Side-chain replacements in a nanobody against a Saccharomonospora TUDOR domain protein

An arginine on one strand of the target meets two nanobody loops at once, lying close to an arginine of CDR2 while hydrogen-bonding to the backbone of CDR3. The target is the hypervirulence associated protein TUDOR domain-containing protein from Saccharomonospora, possibly a single domain of it. All structures and outcomes here are computed, so experiments might show something different.

Target sequence: MAEFKKGDRVRWEAGNQSSVGTVEEKITSDTEAGGRTVKASKEHPQYLVRSEKTGKTAVHHPDKLHRVD

Starting nanobody: EVQLVESGGGLVQPGGSLRLSCVGSGRTSRINIMGWYRQAPGQEPEFLARIFNDGVTSYADSVKGRFTISRDLAKSTVYLQMDYLKPEDTAVYYCNANYRYSSDQAWGQGTQVTVSS

Predicted complex (target, then binder):
């Protein structure tokens, strides 16, 4: 399973387009983000990311994220 | 609630350097991230660099090694040191601030950088 850290530049798919952004936070416990409850644990973390283009945030599973060189 | 003002732009020869500054005022305590973008005529805005409150930085590949973001938290100021400038770096440079757990943003008015002989 891929692991990311704050500051990593990542790419993900959103709708019909890919987005590029920055990892802001590794989420390792249940929390509120983006108007919803995010289920996460140390064993199954999720990542808060912020789009470079739009400034919008999203929370994704690590398998949806790809490191950008 | 937050106002950002850029300065330090100007005309510089290829291979030269510039240091941009961006001063924040107003409700700056909630700012989590500050960064720099640029936009050349006829092009989409381009992310350059960002810095988190804890000092973590992130850079676009196009400027890595040439540009350095830094900041002075006491002055609510972020800097962009730009070295080895090229004509393709010509653009309006914008400062940006993001708030923790929010998609709200603040933007400066921009400062022109022109790299030409």
């Amino acid at each position: 399973m891929a692991e990311f850290k704050k500051g990593d530049r990542v790419r993900w798919e959103a709708g019909n387009q890919s987005s590029v952004g920055t990892v802001e936070e590794k989420i390792t416990s249940d929390t509120e983000a983006g108007g919803r409850t995010v289920k996460a644990s140390k064993e199954h973390p999720q990542y808060l990311v912020r789009s470079e283009k739009t400034g919008k945030t999203a929370v994704h599973h690590p398998d949806k994220l790809h490191r950008v060189d | 609630e937050v106002q950002l003002v850029e300065s330090g732009g100007g005309l510089v020869q290829p291979g030269g350097s510039l240091r941009l500054s961006c001063v924040g005022s107003g409700r700056t305590s909630r700012i989590n991230i500050m960064g720099w973008y640029r936009q050349a005529p006829g092009q989409e805005p381009e992310f350059l660099a960002r810095i988190f409150n804890d000092g973590v930085t992130s850079y676009a590949d196009s400027v890595k090694g040439r540009f350095t973001i830094s900041r002075d938290l006491a002055k609510s100021t972020v800097y962009l040191q730009m070295d080895y400038l090229k004509p393709e770096d010509t653009a309006v440079y914008y400062c940006n601030a993001n708030y923790r757990y929010s998609s709200d943003q603040a933007w400066g008015q921009g400062t022109q950088v022109t790299v030409s002989s």

Residues are numbered sequentially along each chain, not by an antibody scheme. The arginine in question is target Arg50, and its CDR2 neighbour happens to be binder Arg50. Nearby, the target presents Lys6 in a loop and Thr22, Glu24 and Glu25 on a strand. Each round makes replacements in the running best, initially the starting design, and is compared with it.

Round 1. D54I in CDR2 with S102T in CDR3 renders the binder far less sticky toward the target in the prediction. Binder Asp54 forms a salt bridge with target Lys6, which isoleucine cannot make, while binder Ser102 bonds to target Arg50 through its backbone. The variant has no reliable pose, and the two replacements cannot be judged separately.

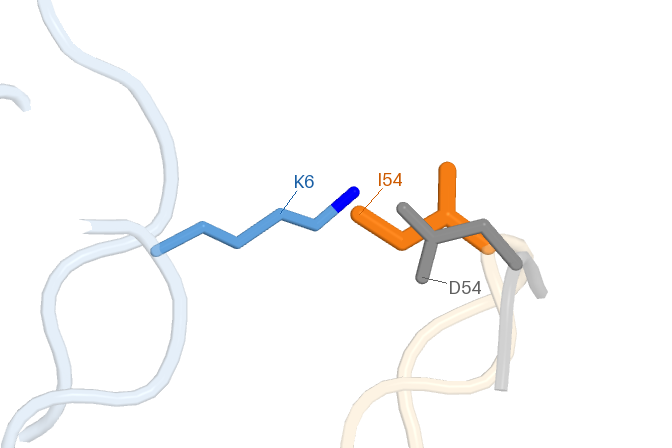
D54I near target Lys6, with the variant laid onto the earlier pose; in close-ups the old side chain is gray, the new one orange and target residues blue. In every panel, a dashed line is a polar contact in that particular model; the text counts only contacts that most of the models share.

Round 2. Y101R in CDR3 takes predicted binding sharply down from the running best. Binder Tyr101 hydrogen-bonds to target Glu25 and rests against both Glu25 and Leu48. Arginine might seem a natural partner for glutamate, but no dependable complex emerges, which suggests that charge cannot stand in for the ring's packing.

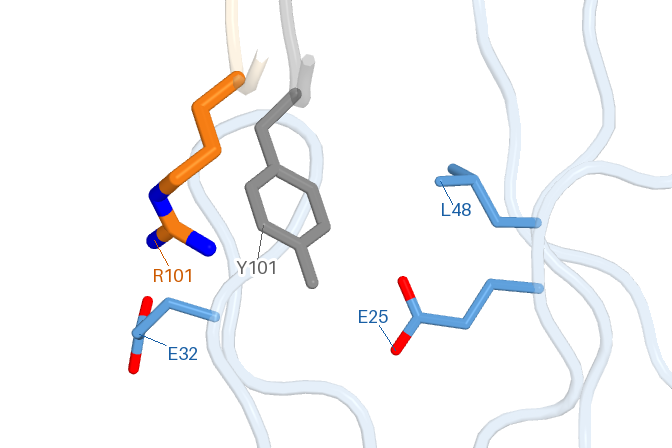
Y101R laid onto the earlier pose, with target Glu25, Glu32 and Leu48.

Round 3. Against the target, the S103I variant is predicted to perform far worse than the running best. Ser103, in CDR3, hydrogen-bonds to the backbone of target Thr57. Isoleucine removes the hydroxyl and adds branched bulk, either of which could explain why the binder's placement becomes uncertain.

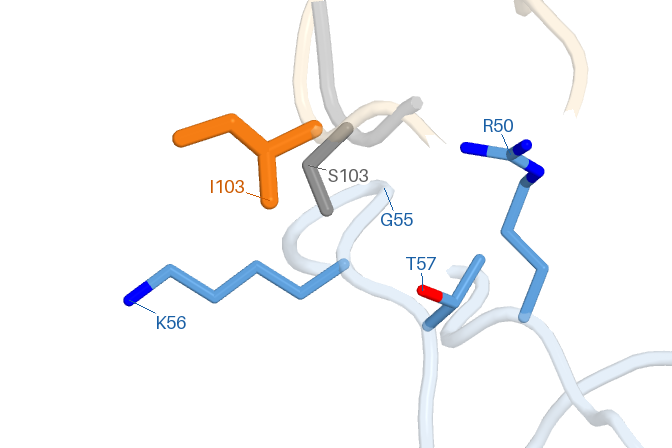
S103I beside target Arg50, Gly55, Lys56 and Thr57.

Round 4. The computed effect of S103G on binding is strongly negative. Glycine gives up the same hydroxyl without adding bulk, yet the pose is again unresolved. The lost bond to target Thr57 is therefore a plausible common cause, although glycine may also loosen the loop.

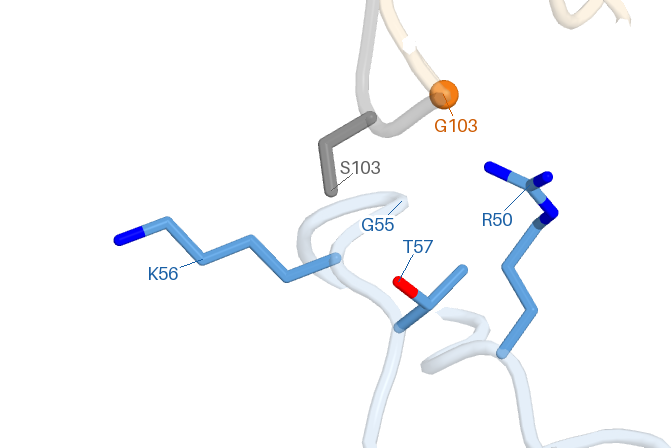
S103G overlaid on the earlier pose, with target Arg50, Gly55, Lys56 and Thr57.

Round 5. Together, D54L and S58D in CDR2 make the modelled binder much less sticky. Leucine cannot pair with target Lys6, and aspartate replaces a serine that hydrogen-bonds to the backbone of target Gly7. With no trustworthy pose, the share of each replacement is unknown.

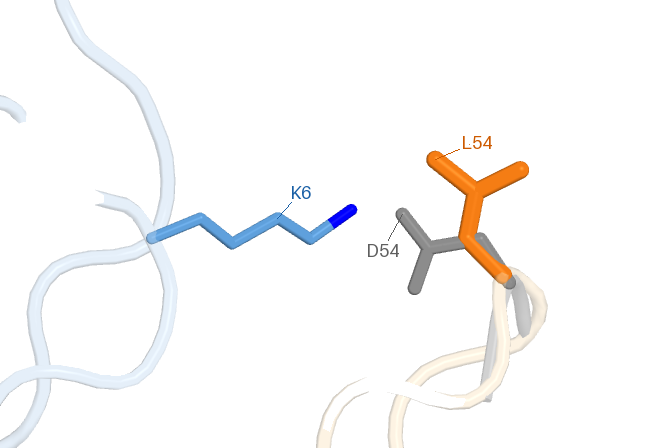
D54L laid onto the earlier pose, near target Lys6.

Round 6. With F52I and D54G in CDR2, predicted binding falls far below the running best. Binder Phe52 lies across target Lys6, Thr22 and Glu24. The pair removes both this flat aromatic surface and the neighbouring salt bridge, and the binder finds no settled position.

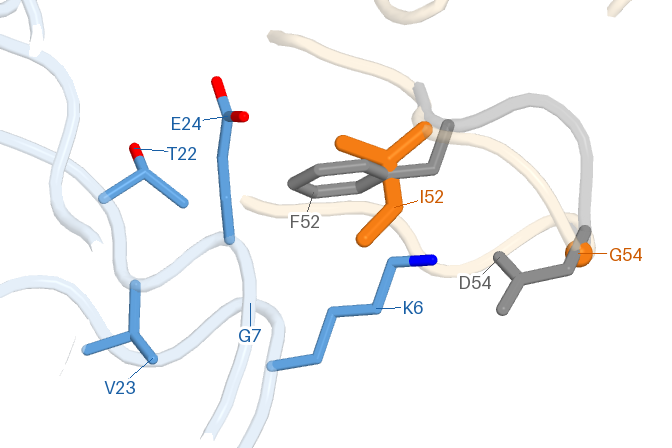
F52I and D54G on the earlier pose, with target Lys6, Gly7, Thr22, Val23 and Glu24.

Round 7. The variant carrying F52N and V56T in CDR2 is expected to perform far worse than the running best. Binder Phe52 and Val56 both press against target Lys6. Polar replacements probably cover its hydrocarbon stem less well, though the uncertain pose leaves this unconfirmed.

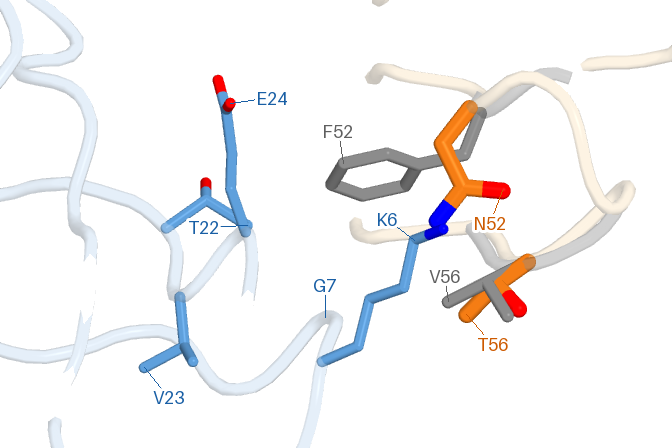
F52N and V56T on the earlier pose, with target Lys6, Gly7, Thr22, Val23 and Glu24.

Round 8. R50T with V56D, both in CDR2, has a strongly negative effect on predicted binding. Binder Arg50 sits near the like charge of target Arg50, but it also touches and hydrogen-bonds to target Thr22. Threonine removes that charge along with the long reach, while aspartate puts a charge where valine meets target Lys6. No credible complex results, and neither replacement is isolated.

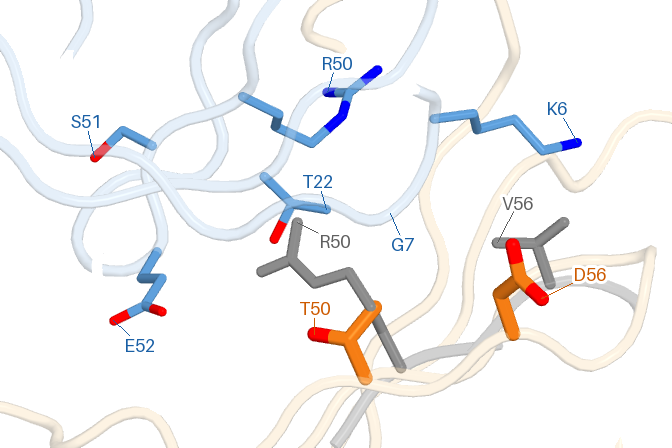
R50T and V56D with target Lys6, Gly7, Thr22, Arg50, Ser51 and Glu52.

Round 9. D54K alone leaves the binder far less sticky in the model. The acidic partner of target Lys6 becomes another positive charge, presumably turning attraction into repulsion, and the pose is no longer well defined.

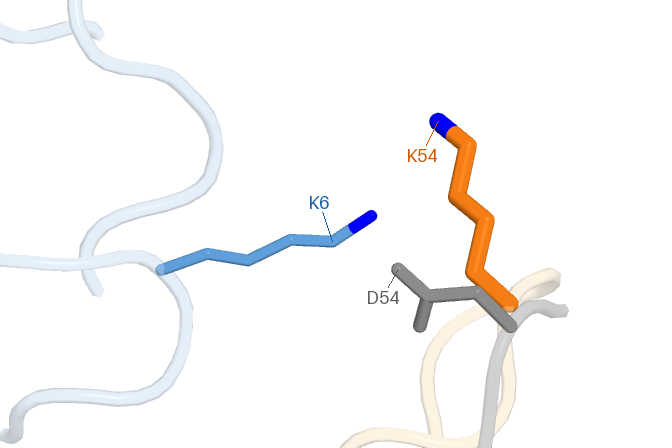
D54K overlaid on the earlier pose, near target Lys6.

Round 10. D54A sends computed binding steeply down from the running best. Alanine brings neither bulk nor repulsion, yet it too yields no reliable pose. Every replacement tried here removes the carboxylate, so the salt bridge to target Lys6 appears to matter in itself.

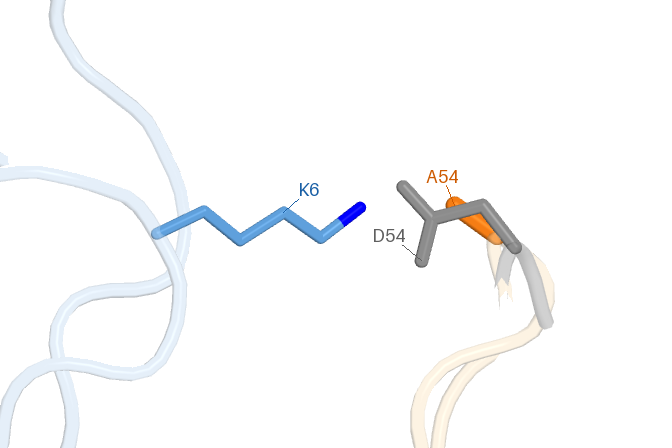
D54A overlaid on the earlier pose, near target Lys6.

Round 11. The variant with N98G and Y99W in CDR3 is predicted to perform far better than the running best. Binder Asn98 lies against target Arg50, whereas Gly98 makes no lasting contact, and Trp99 keeps the backbone hydrogen bond from Tyr99 to that arginine. Elsewhere, binder Ile33 shifts from target Glu24 to target Arg50, binder Asn32 bonds to Glu24, and binder Arg50 bonds to the backbone of target Arg50. The gain may come from this reseating of the loops, but neither replacement can be credited alone. Both are carried forward.

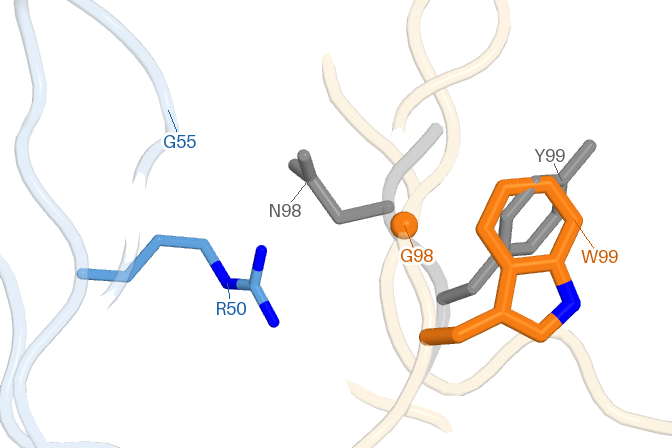
Y99W and N98G beside target Arg50 and Gly55.

Round 12. The modelled effect of Y59R in CDR2 with Y101N in CDR3 is strongly negative. Binder Tyr59 only grazes target Arg9, while Tyr101 now contacts target Thr31 and Ala33 as well as Glu25 and Leu48. Asparagine is probably too small to span that patch, and the new arginine may repel Arg9. The variant lacks a dependable pose that might distinguish these causes.

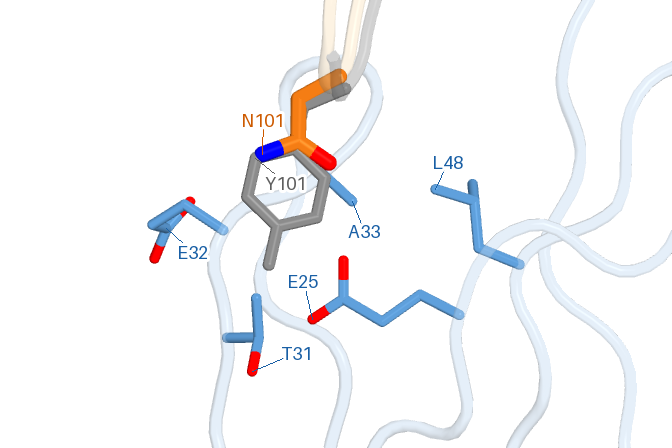
Y101N on the earlier pose, with target Glu25, Thr31, Glu32, Ala33 and Leu48.

Round 13. F52E in CDR2 with S103N in CDR3 renders the binder much less sticky, by prediction. Glutamate replaces the ring with a negative charge beside target Glu24. Asparagine lengthens a side chain that now fits against target Lys56 and bonds to both the backbone and side chain of Thr57. Either could account for the unresolved pose.

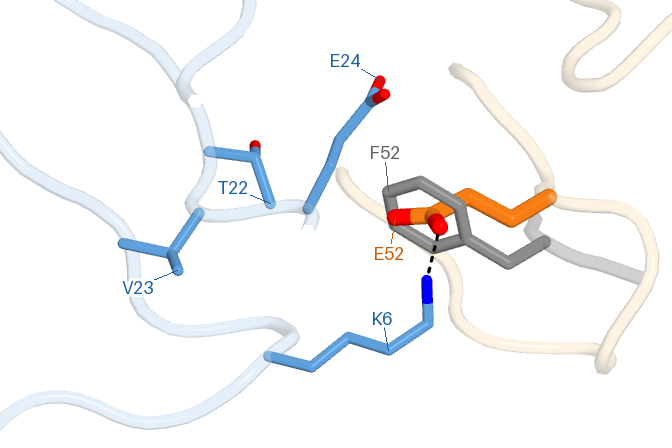
F52E with target Lys6, Thr22, Val23 and Glu24.

Round 14. With N32Y in CDR1 and N53D in CDR2, predicted binding is down from the running best. Binder Tyr32 trades asparagine's hydrogen bond to target Glu24 for one to its backbone, rests against it, and also bonds to target Lys6. Binder Asp53 forms a salt bridge with Lys6 where Asn53 has no steady partner. Although binder Tyr101 loses touch with target Thr31, the contacts do not readily explain the decline.

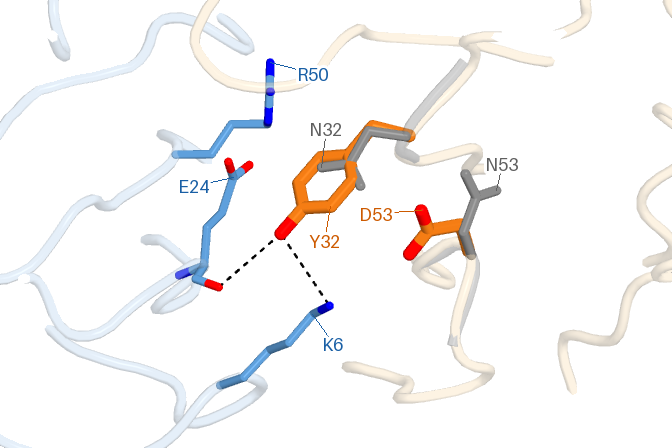
N32Y and N53D with target Lys6, Glu24 and Arg50.

Round 15. Against the target, the S102L variant is computed to perform far worse than the running best, and its pose is uncertain. This CDR3 serine bonds to target Arg50 through its backbone, which leucine retains, so that contact does not explain the loss. The position may need a small residue, a reading also compatible with the threonine of round 1.

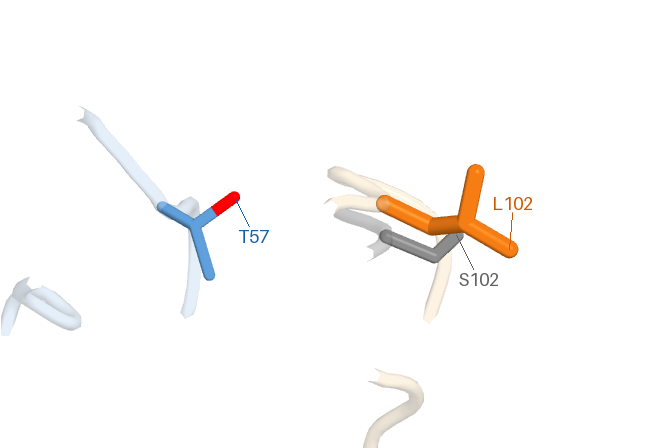
S102L near target Thr57.

Round 16. The effect of F52W in CDR2 on predicted binding is strongly positive. Tryptophan keeps phenylalanine's packing against target Lys6, Thr22 and Glu24 and adds a hydrogen bond to Glu24. A broad ring with an NH donor seems to suit this partly polar surface, consistent with the losses in every variant lacking a ring here. Binder Tyr37 gains a bond to the backbone of target Gly55 but stops packing against Glu52, and binder Lys64 nears the like charge of target Arg9. The bonds that binder Asn32 and Arg50 gained in round 11 disappear. F52W is carried forward.

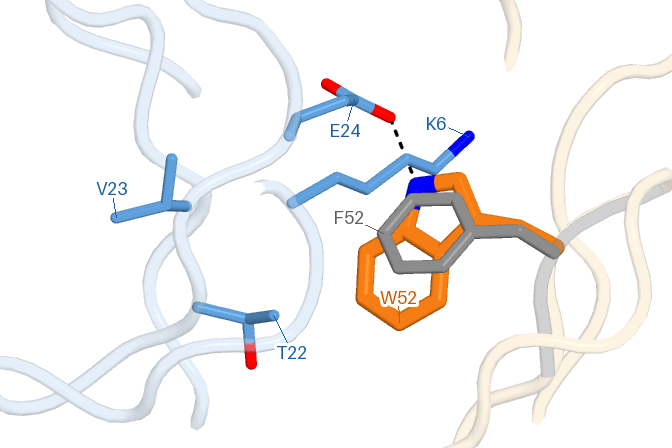
F52W with target Lys6, Thr22, Val23 and Glu24.

Round 17. Y101K in CDR3 makes the binder far less sticky in the prediction. Binder Tyr101 retains its contacts with target Glu25, Thr31, Ala33 and Leu48, and now has a backbone-to-backbone bond with Gly34. Lysine, like arginine and asparagine, gives no reliable pose, again suggesting that this patch needs the ring.

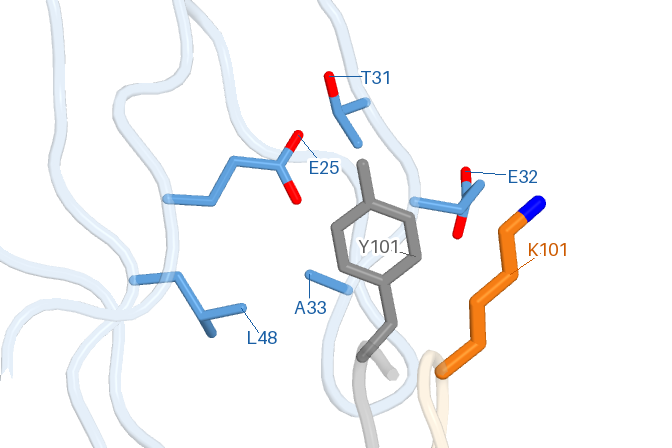
Y101K on the earlier pose, with target Glu25, Thr31, Glu32, Ala33 and Leu48.

The best design overall is that of round 16, carrying F52W, N98G and Y99W. Its interface is modelled with confidence, and its predicted binding is far better than at the start.

Final nanobody: EVQLVESGGGLVQPGGSLRLSCVGSGRTSRINIMGWYRQAPGQEPEFLARIWNDGVTSYADSVKGRFTISRDLAKSTVYLQMDYLKPEDTAVYYCNAGWRYSSDQAWGQGTQVTVSS

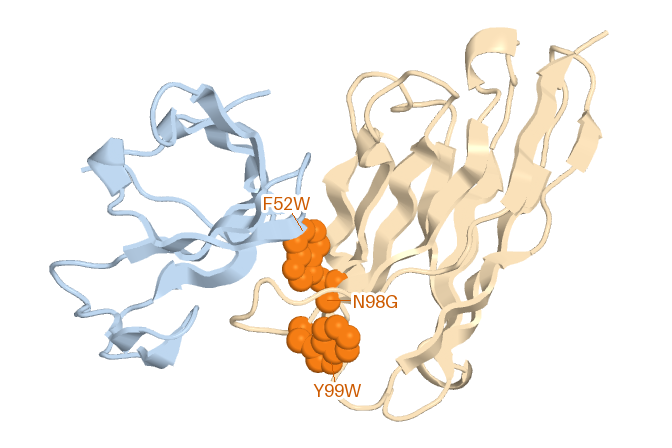
The final complex, with the target pale blue, the binder pale orange and side chains that differ from the start as orange spheres.

The predictions favor aromatic packing combined with well-placed polar groups. In CDR2, they favor tryptophan at binder position 52, covering target Lys6, Thr22 and Glu24, and aspartate at 54 to pair with Lys6, with Val56 alongside. In CDR3, they favor tyrosine at 101 over target Glu25 and Leu48, serine at 103 for Thr57, and the Gly98 and Trp99 pair. The backbones of Trp99 and Ser102 hold target Arg50. Salt bridges from binder Glu44, Asp61 and Arg100 to target Lys53, Arg9 and Glu25, respectively, complete the modelled interface, though these positions are not varied.

The predictions argue against removing the acid at 54, exchanging the rings at 52 or 101 for non-aromatic side chains, enlarging Ser102 or losing the hydroxyl at 103. They also caution against relying on opposite charges alone: neither a basic residue facing target Glu25 at position 101 nor the variant with an extra salt bridge to Lys6 improves predicted binding.